The surface this nanobody covers on its target, a DUF3168 domain-containing protein from Micrococcales, centers on a helix near the N-terminus. On one side of the helix lie a glycine-rich loop bearing a tryptophan and a strand bearing a tyrosine. The site also takes in the start of the chain and a loop that presents a histidine and an arginine.

Target sequence: MIGDVELTTILCSEIGALEGRQWGGAGTYPESVVGVFYGRIESSPDRAVGVAVYDTADDARDYVRARRVQVRSRGARDDPAGADALADEHVPLLVGLSRHRGLLHVEWLSSARLGADDNGREERTDNFLITLDNEEAS

Starting nanobody: QVQLVESGGGLVQAGGSLRLSCAASRSDVIINFFGWYRQAPGKQRELVADISSGGRTYYADSVKGRFTIARDNAKNTAYLQMNSLKPEDTAVYYCNAVIEDDGIEILWGQGTQVTVSS

Predicted starting complex, target first:
């Protein structure tokens, strides 16, 4: 059964494989990359992407076979399109993961633009429903 | 605090084999996920193989059939058996682990060099 940790790690690895992005490594990410984070985005680098499974009140069948996932994108300082440019790359990537590593289907549900943070970095979230190739729990 | 220590790297001739190990410094934590990544000079880090706590494995296409990932949960250790090595496999190999201790922690080792000579 694919759990939240495995699912989140798979998505981080896939997003991190995009050119100019980095998933993992000792220490902090250099400012020259888009940093990929499991969960909460750190204060640096400016351009960053975070991946988290988020819970809703779902029944047990939905939890076993489906997950709601949010991807948060943060652009460079004073770049109004920065978060959108990041999402333009990874949203199609994620939707295209059908029948990959136990992900049967990835459906984009919605996006929200959160405005700029205190450092002028635009933020955006994208929400997905991911159907998993899990055995049903009884 | 948990640390990951890689070992087993070295110099080997093409066609040879190596076995990498990645040991967590504590055996009393749950390792939800182990992964092996590699990075050659001037290249982006790439996923090589990973293994879930339940034993589900994944391999990059470039290593399928040659590399095998395994884990020993009693020792909180992952292994990467690398057979039929090619010069293209030359890289620093990094271990990744996702642990559950008091919350979720993402760990990366410092890397071990694998060099395959022709």
């Amino acid at each position: 059964m694919i759990g939240d940790v495995e699912l989140t790690t798979i998505l981080c690895s896939e997003i991190g494989a995009l050119e100019g992005r980095q998933w993992g490594g000792a220490g902090t990410y250099p400012e020259s990359v888009v940093g990929v984070f499991y969960g909460r985005i750190e204060s640096s680098p400016d351009r960053a992407v975070g991946v988290a499974v988020y819970d809703t009140a779902d029944d047990a069948r939905d939890y076993v076979r489906a997950r709601r996932v949010q991807v948060r994108s943060r652009g460079a300082r004073d770049d109004p399109a920065g978060a959108d440019a990041l999402a333009d790359e990874h949203v199609p990537l994620l939707v295209g993961l059908s029948r990959h590593r136990g992900l049967l289907h990835v459906e984009w549900l919605s996006s929200a633009r959160l405005g700029a943070d205190d450092n002028g970095r635009e933020e955006r979230t994208d929400n997905f429903l991911i159907t998993l190739d899990n055995e049903e729990a009884s | 605090q948990v640390q990951l220590v890689e070992s087993g790297g070295g110099l080997v001739q093409a066609g040879g084999s190596l076995r990498l190990s990645c040991a967590a410094s504590r055996s009393d934590v749950i390792i939800n996920f182990f992964g092996w990544y590699r990075q050659a000079p001037g290249k982006q880090r790439e996923l090589v193989a990973d293994i879930s706590s339940g034993g589900r494995t994944y391999y990059a296409d470039s290593v399928k059939g040659r590399f095998t990932i395994a884990r020993d949960n009693a020792k909180n250790t992952a292994y990467l058996q690398m057979n039929s090595l090619k010069p293209e496999d030359t890289a620093v190999y990094y271990c990744n682990a996702v642990i559950e201790d008091d919350g979720i922690e993402i760990l990366w080792g410092q890397g071990t060099q694998v060099t395959v000579s022709s």

Residues are numbered sequentially along each chain, without an antibody numbering scheme. Every structure and binding outcome here is computed, and none has been measured. Each variant carries one mutation in the binder and is compared with the template, the best design up to that point.

N32H, in CDR1, is predicted to bind more weakly than the starting design. The binder's Asn32 rests against Val5 on the target helix, and the larger histidine ring does the same, so the contacts do not explain the decline.

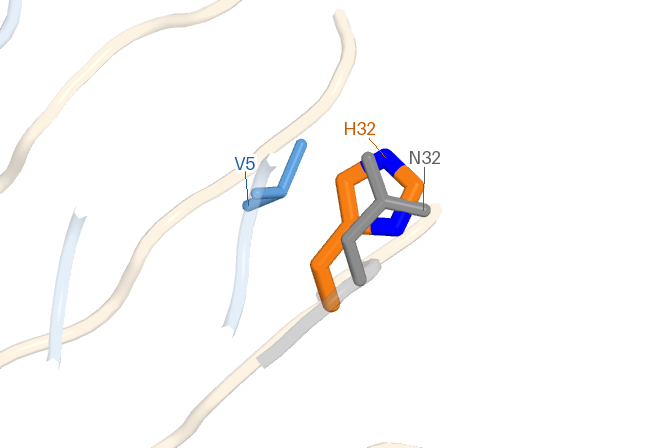
N32H beside target Val5, with the old side chain in gray, the new one in orange and target residues in blue, as in all the close-ups. Each close-up shows one of several predicted models, with close polar atoms joined by dashes; the text follows the consensus of the predictions, so the two can differ.

The calculation strongly disfavors Y58P, in CDR2. Tyr58 lies against the target's His100 and Arg101, and with proline the complex cannot be placed reliably. Proline offers no broad aromatic face and also constrains the backbone, and either could be responsible.

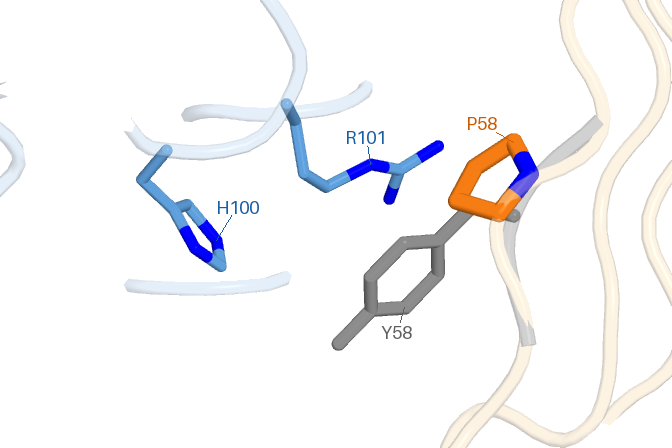
Y58P laid onto the template's pose, with target His100 and Arg101.

N32T is predicted to bind much more weakly. Threonine's methyl group might seem a good partner for target Val5, yet no dependable binding mode emerges. The shape of the side chain may matter more here than added hydrophobicity.

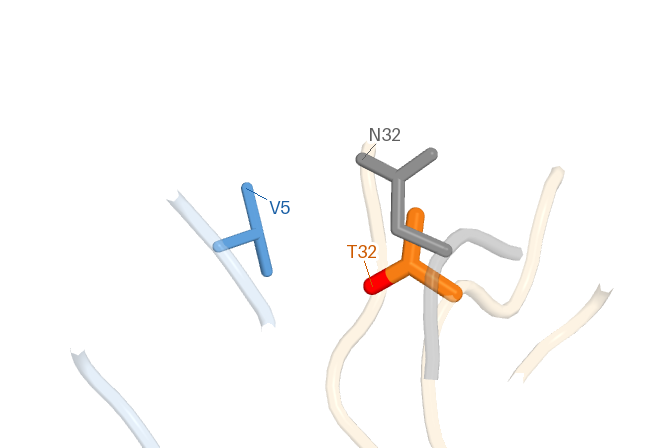
N32T next to target Val5.

R56Q, in CDR2, is heavily disfavored by the calculation. Arg56 hydrogen-bonds to the backbone of target Met1, packs against Ile2 and forms a salt bridge with Glu6. Glutamine is shorter and neutral, so it probably cannot take over this combination of jobs, and the variant's placement is uncertain.

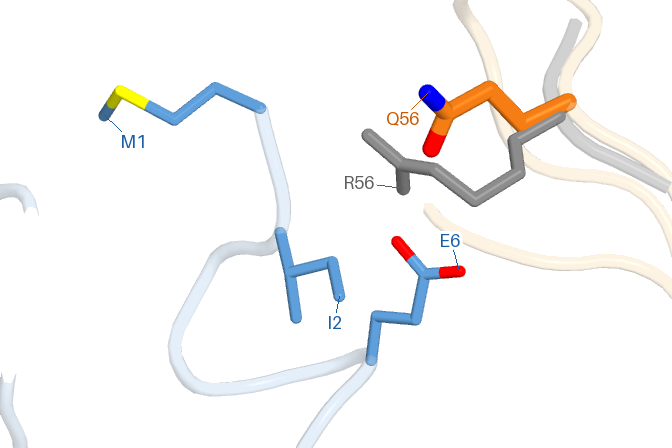
R56Q superimposed on the template's pose, with target Met1, Ile2 and Glu6.

With I104L, in CDR3, predicted binding is far weaker. Ile104 touches the target's Val5 and Tyr38, while the leucine variant has no trustworthy pose. The two side chains are isomers, which suggests that the position of the branch matters, either for the fit or for the conformation of the loop.

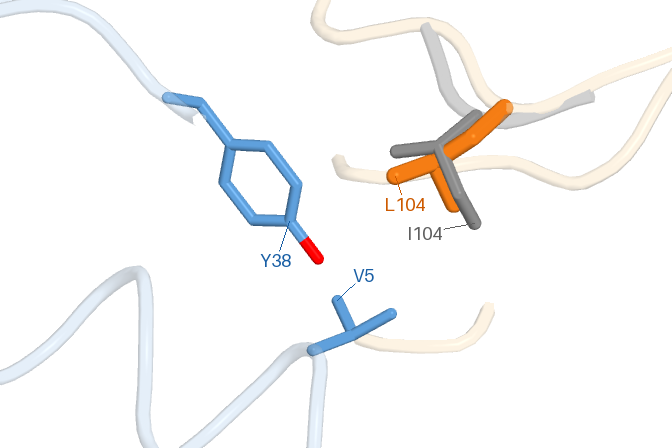
I104L with target Val5 and Tyr38.

N32L is strongly disfavored by the calculation as well. Leucine is roughly asparagine's shape without the polar amide, but the model no longer settles on a complex. Position 32 may need a particular polar geometry, although its contact with target Val5 does not show why.

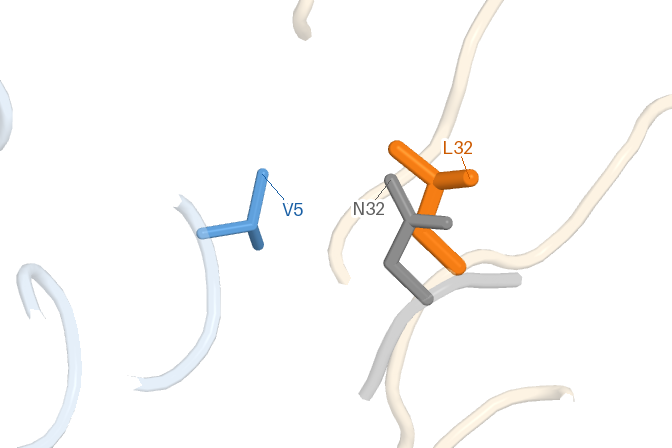
N32L alongside target Val5.

I106V, in CDR3, is predicted to bind more tightly and becomes the template. Valine keeps isoleucine's contacts with the target's Trp23 and Tyr38. It is still nonpolar and branched next to the backbone, and with one carbon fewer it may sit more comfortably against those rings.

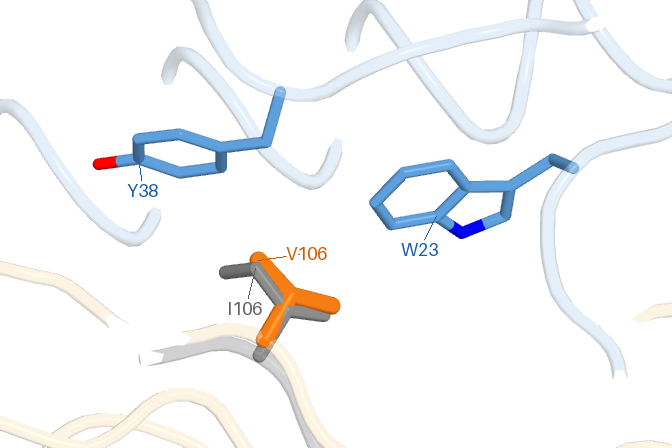
I106V with target Trp23 and Tyr38.

For V98D, also in CDR3, the calculation predicts much weaker binding. Val98 makes a hydrophobic contact with target Val5, and the aspartate variant cannot be docked with confidence. A carboxylate held against a valine would likely give up its water without gaining a polar partner.

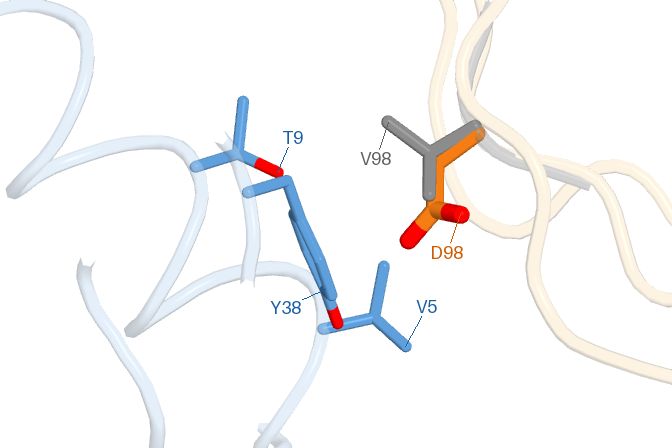
V98D laid onto the template's pose, with target Val5, Thr9 and Tyr38.

V98I is favored by the calculation and joins I106V in the template. Isoleucine preserves the contact with target Val5, and its extra carbon may fill the space more completely. Elsewhere, the binder's framework residue Tyr37 now touches target Ser13, which could mean a closer fit along the helix.

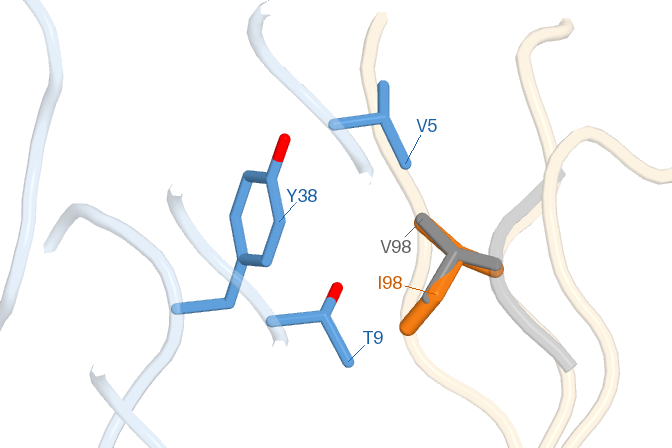
V98I with target Val5, Thr9 and Tyr38.

D50G, in CDR2, is predicted to bind far more weakly. Asp50 forms a salt bridge with target Arg101, which glycine has no side chain to maintain. The pose becomes unreliable, suggesting that this charge pair helps anchor the nanobody.

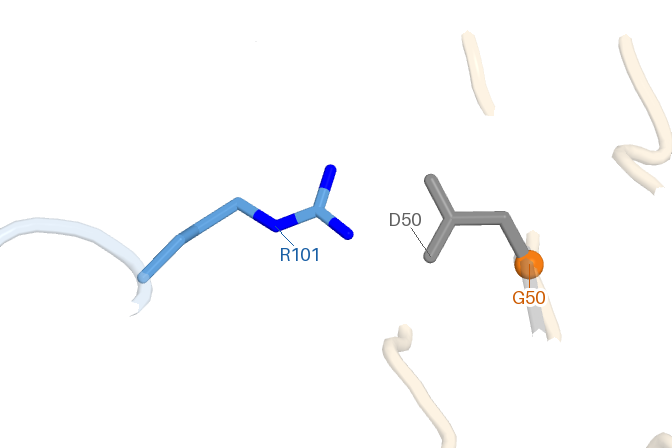
D50G superimposed on the template's pose, with target Arg101.

The calculation favors F33M, in CDR1, and it is carried forward with I106V and V98I. Phe33 leans on both Glu6 and Thr9 of the target helix, whereas methionine keeps only the Glu6 contact. A slim, flexible side chain may fit here with less strain than a rigid ring, even though it touches less.

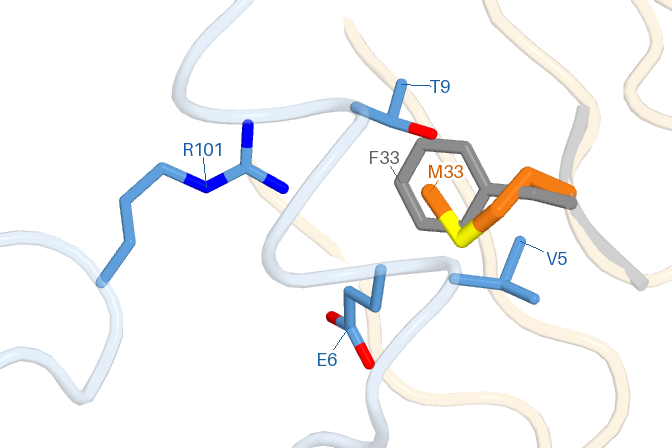
F33M with target Val5, Glu6, Thr9 and Arg101.

R56K is predicted to bind much more weakly than this template. Lysine retains the positive charge but only grazes target Glu6, and arginine's contacts with Met1 and Ile2 are gone. The nanobody also shifts, and its Val106 loses touch with target Trp23. Taken with R56Q, this suggests that the site needs arginine's reach and its forked, hydrogen-bonding tip, beyond charge alone.

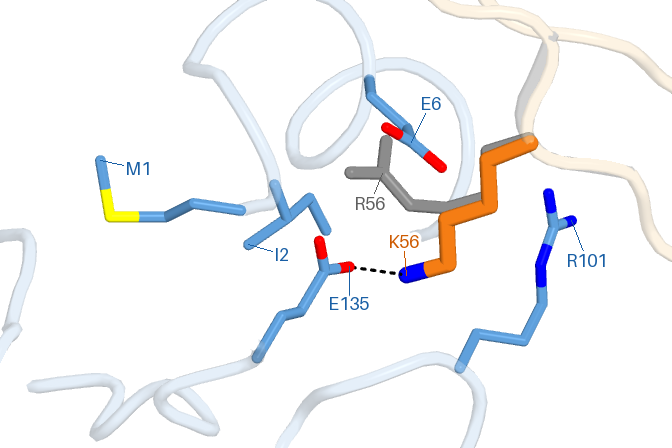
R56K with target Met1, Ile2, Glu6, Arg101 and Glu135.

N32H, now made in the template with three mutations, leaves predicted binding essentially unchanged, and Asn32 stays. Histidine again takes over the contact with target Val5. The same mutation was disfavored in the starting design, so its cost may depend on the surrounding residues.

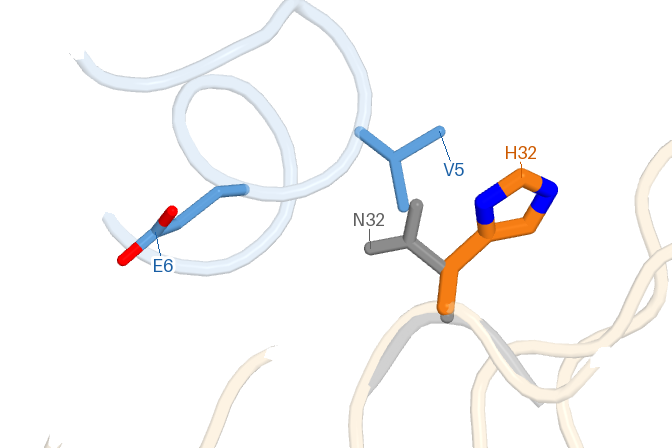
N32H with target Val5 and Glu6.

Y58L is sharply disfavored by the calculation. In this template Tyr58 packs against target Arg101, and with leucine no convincing pose is found. Since proline fared similarly, the likely requirement is a flat ring, which can lie along an arginine in a way that aliphatic side chains cannot.

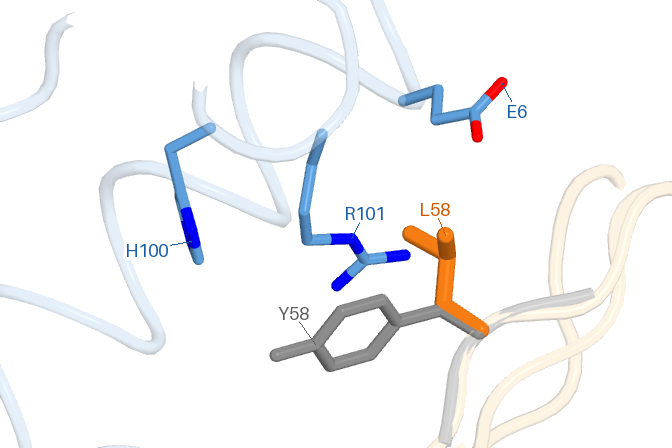
Y58L laid onto the template's pose, with target Glu6, His100 and Arg101.

Predicted binding is far weaker with D50F. Aromatic rings can pair with arginine, but replacing the salt bridge to target Arg101 with one leaves the complex poorly defined. Both tiny glycine and bulky phenylalanine are disfavored, so the missing negative charge is the simplest explanation.

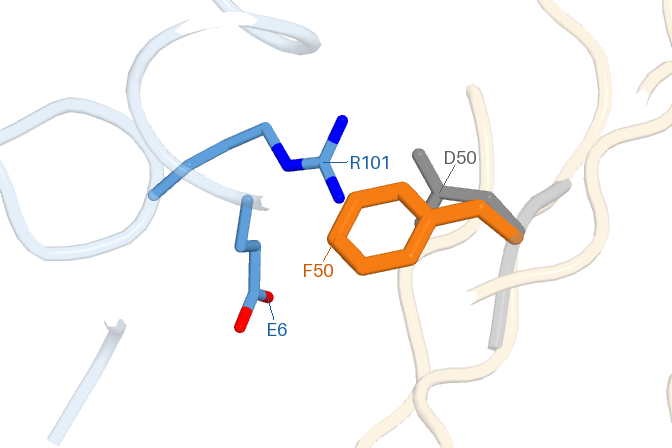
D50F superimposed on the template's pose, with target Glu6 and Arg101.

E100D, in CDR3, is neither favored nor disfavored by the calculation, and the template keeps its glutamate. The binder's Glu100 only brushes target Val5, and the shorter aspartate makes no consistent contact. That marginal touch apparently contributes little.

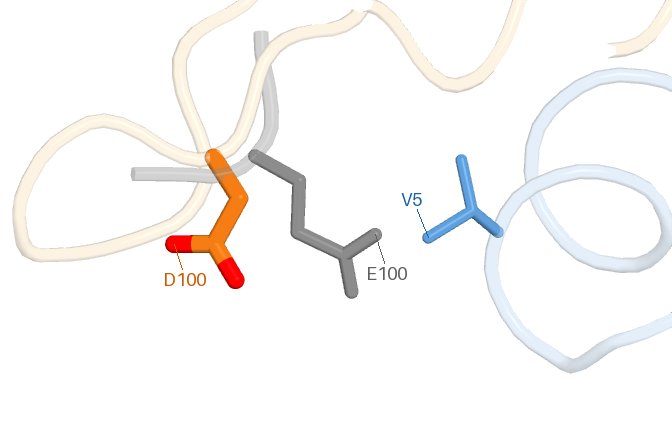
E100D near target Val5.

V106Q is predicted to bind a great deal more weakly. Glutamine still reaches the target's Trp23 and Tyr38, just as valine does. The difference is probably chemical: a longer side chain ending in a polar amide suits this aromatic patch less well than a compact hydrocarbon.

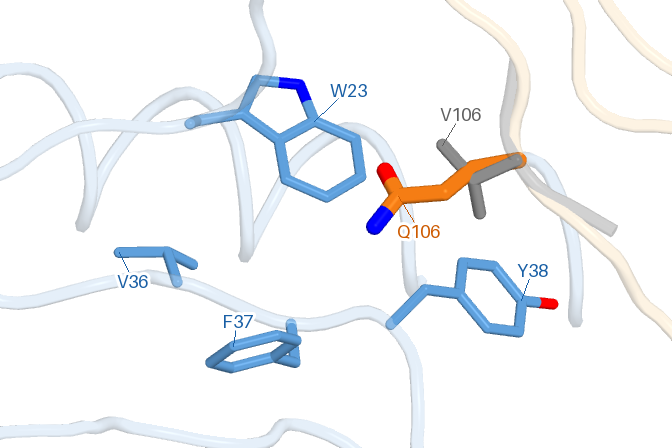
V106Q with target Trp23, Val36, Phe37 and Tyr38.

The calculation strongly disfavors S52D, in CDR2. Ser52 makes only glancing contact with target Glu6, but the aspartate variant adopts a different pose altogether. There Asp52 hydrogen-bonds to target His105 and packs against it and target Glu107, bringing like charges close together. Repulsion from Glu6 may be what destabilizes the original arrangement.

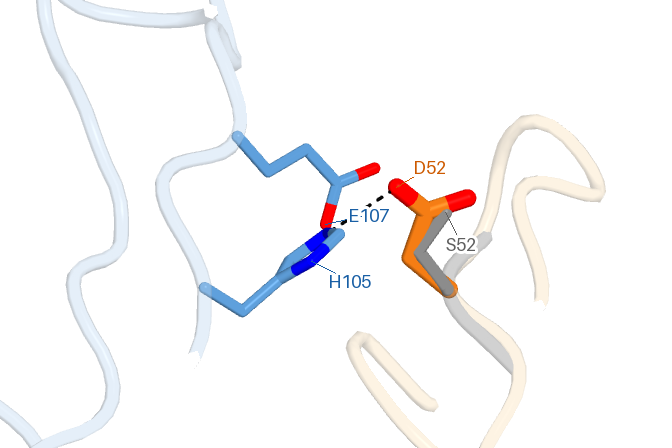
S52D with target His105 and Glu107, the template laid onto the variant's pose.

The best design overall is F33M/V98I/I106V. It is predicted to bind much more tightly than the starting nanobody, and its interface is modelled with confidence.

Final sequence: QVQLVESGGGLVQAGGSLRLSCAASRSDVIINMFGWYRQAPGKQRELVADISSGGRTYYADSVKGRFTIARDNAKNTAYLQMNSLKPEDTAVYYCNAIIEDDGIEVLWGQGTQVTVSS

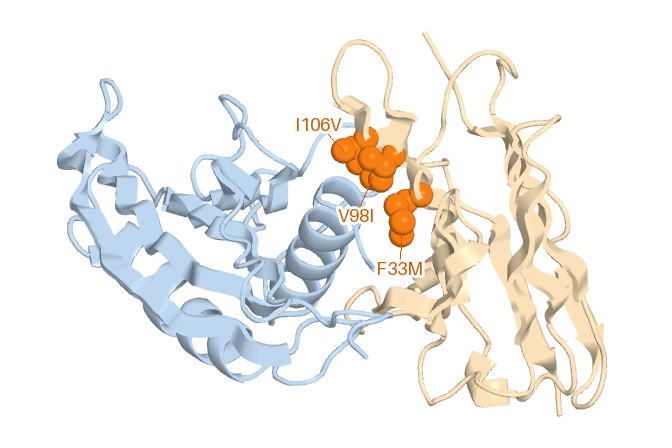
The whole final complex, with the target in pale blue, the binder in pale orange and the side chains that differ from the start as orange spheres.

Against this target, the predictions favor a closely fitted nonpolar center. The binder does best with isoleucine at 98 against target Val5, isoleucine at 104 against Tyr38, and the smaller valine at 106 against Trp23 and Tyr38. Methionine is preferred to phenylalanine at 33, beside target Glu6, and nothing tried at 32 improves on asparagine.

In CDR2, the predictions favor specific partners for the target's charges: Arg56 for Glu6 and the N-terminus, and both Asp50 and the ring of Tyr58 for Arg101. The framework also contributes to the modelled interface, though none of its contacts was tested by mutation. The binder's Tyr37 and Trp108 meet target Trp23, while its Gln44 and Arg45 hydrogen-bond to the backbone of the glycine-rich loop.

The changes to avoid, by these calculations, are a charge at 98, a polar amide at 106, an acid at 52, threonine or leucine at 32, and the loss of the acid at 50 or the ring at 58. Even swaps that look conservative, such as lysine at 56 or leucine at 104, carry a large predicted cost.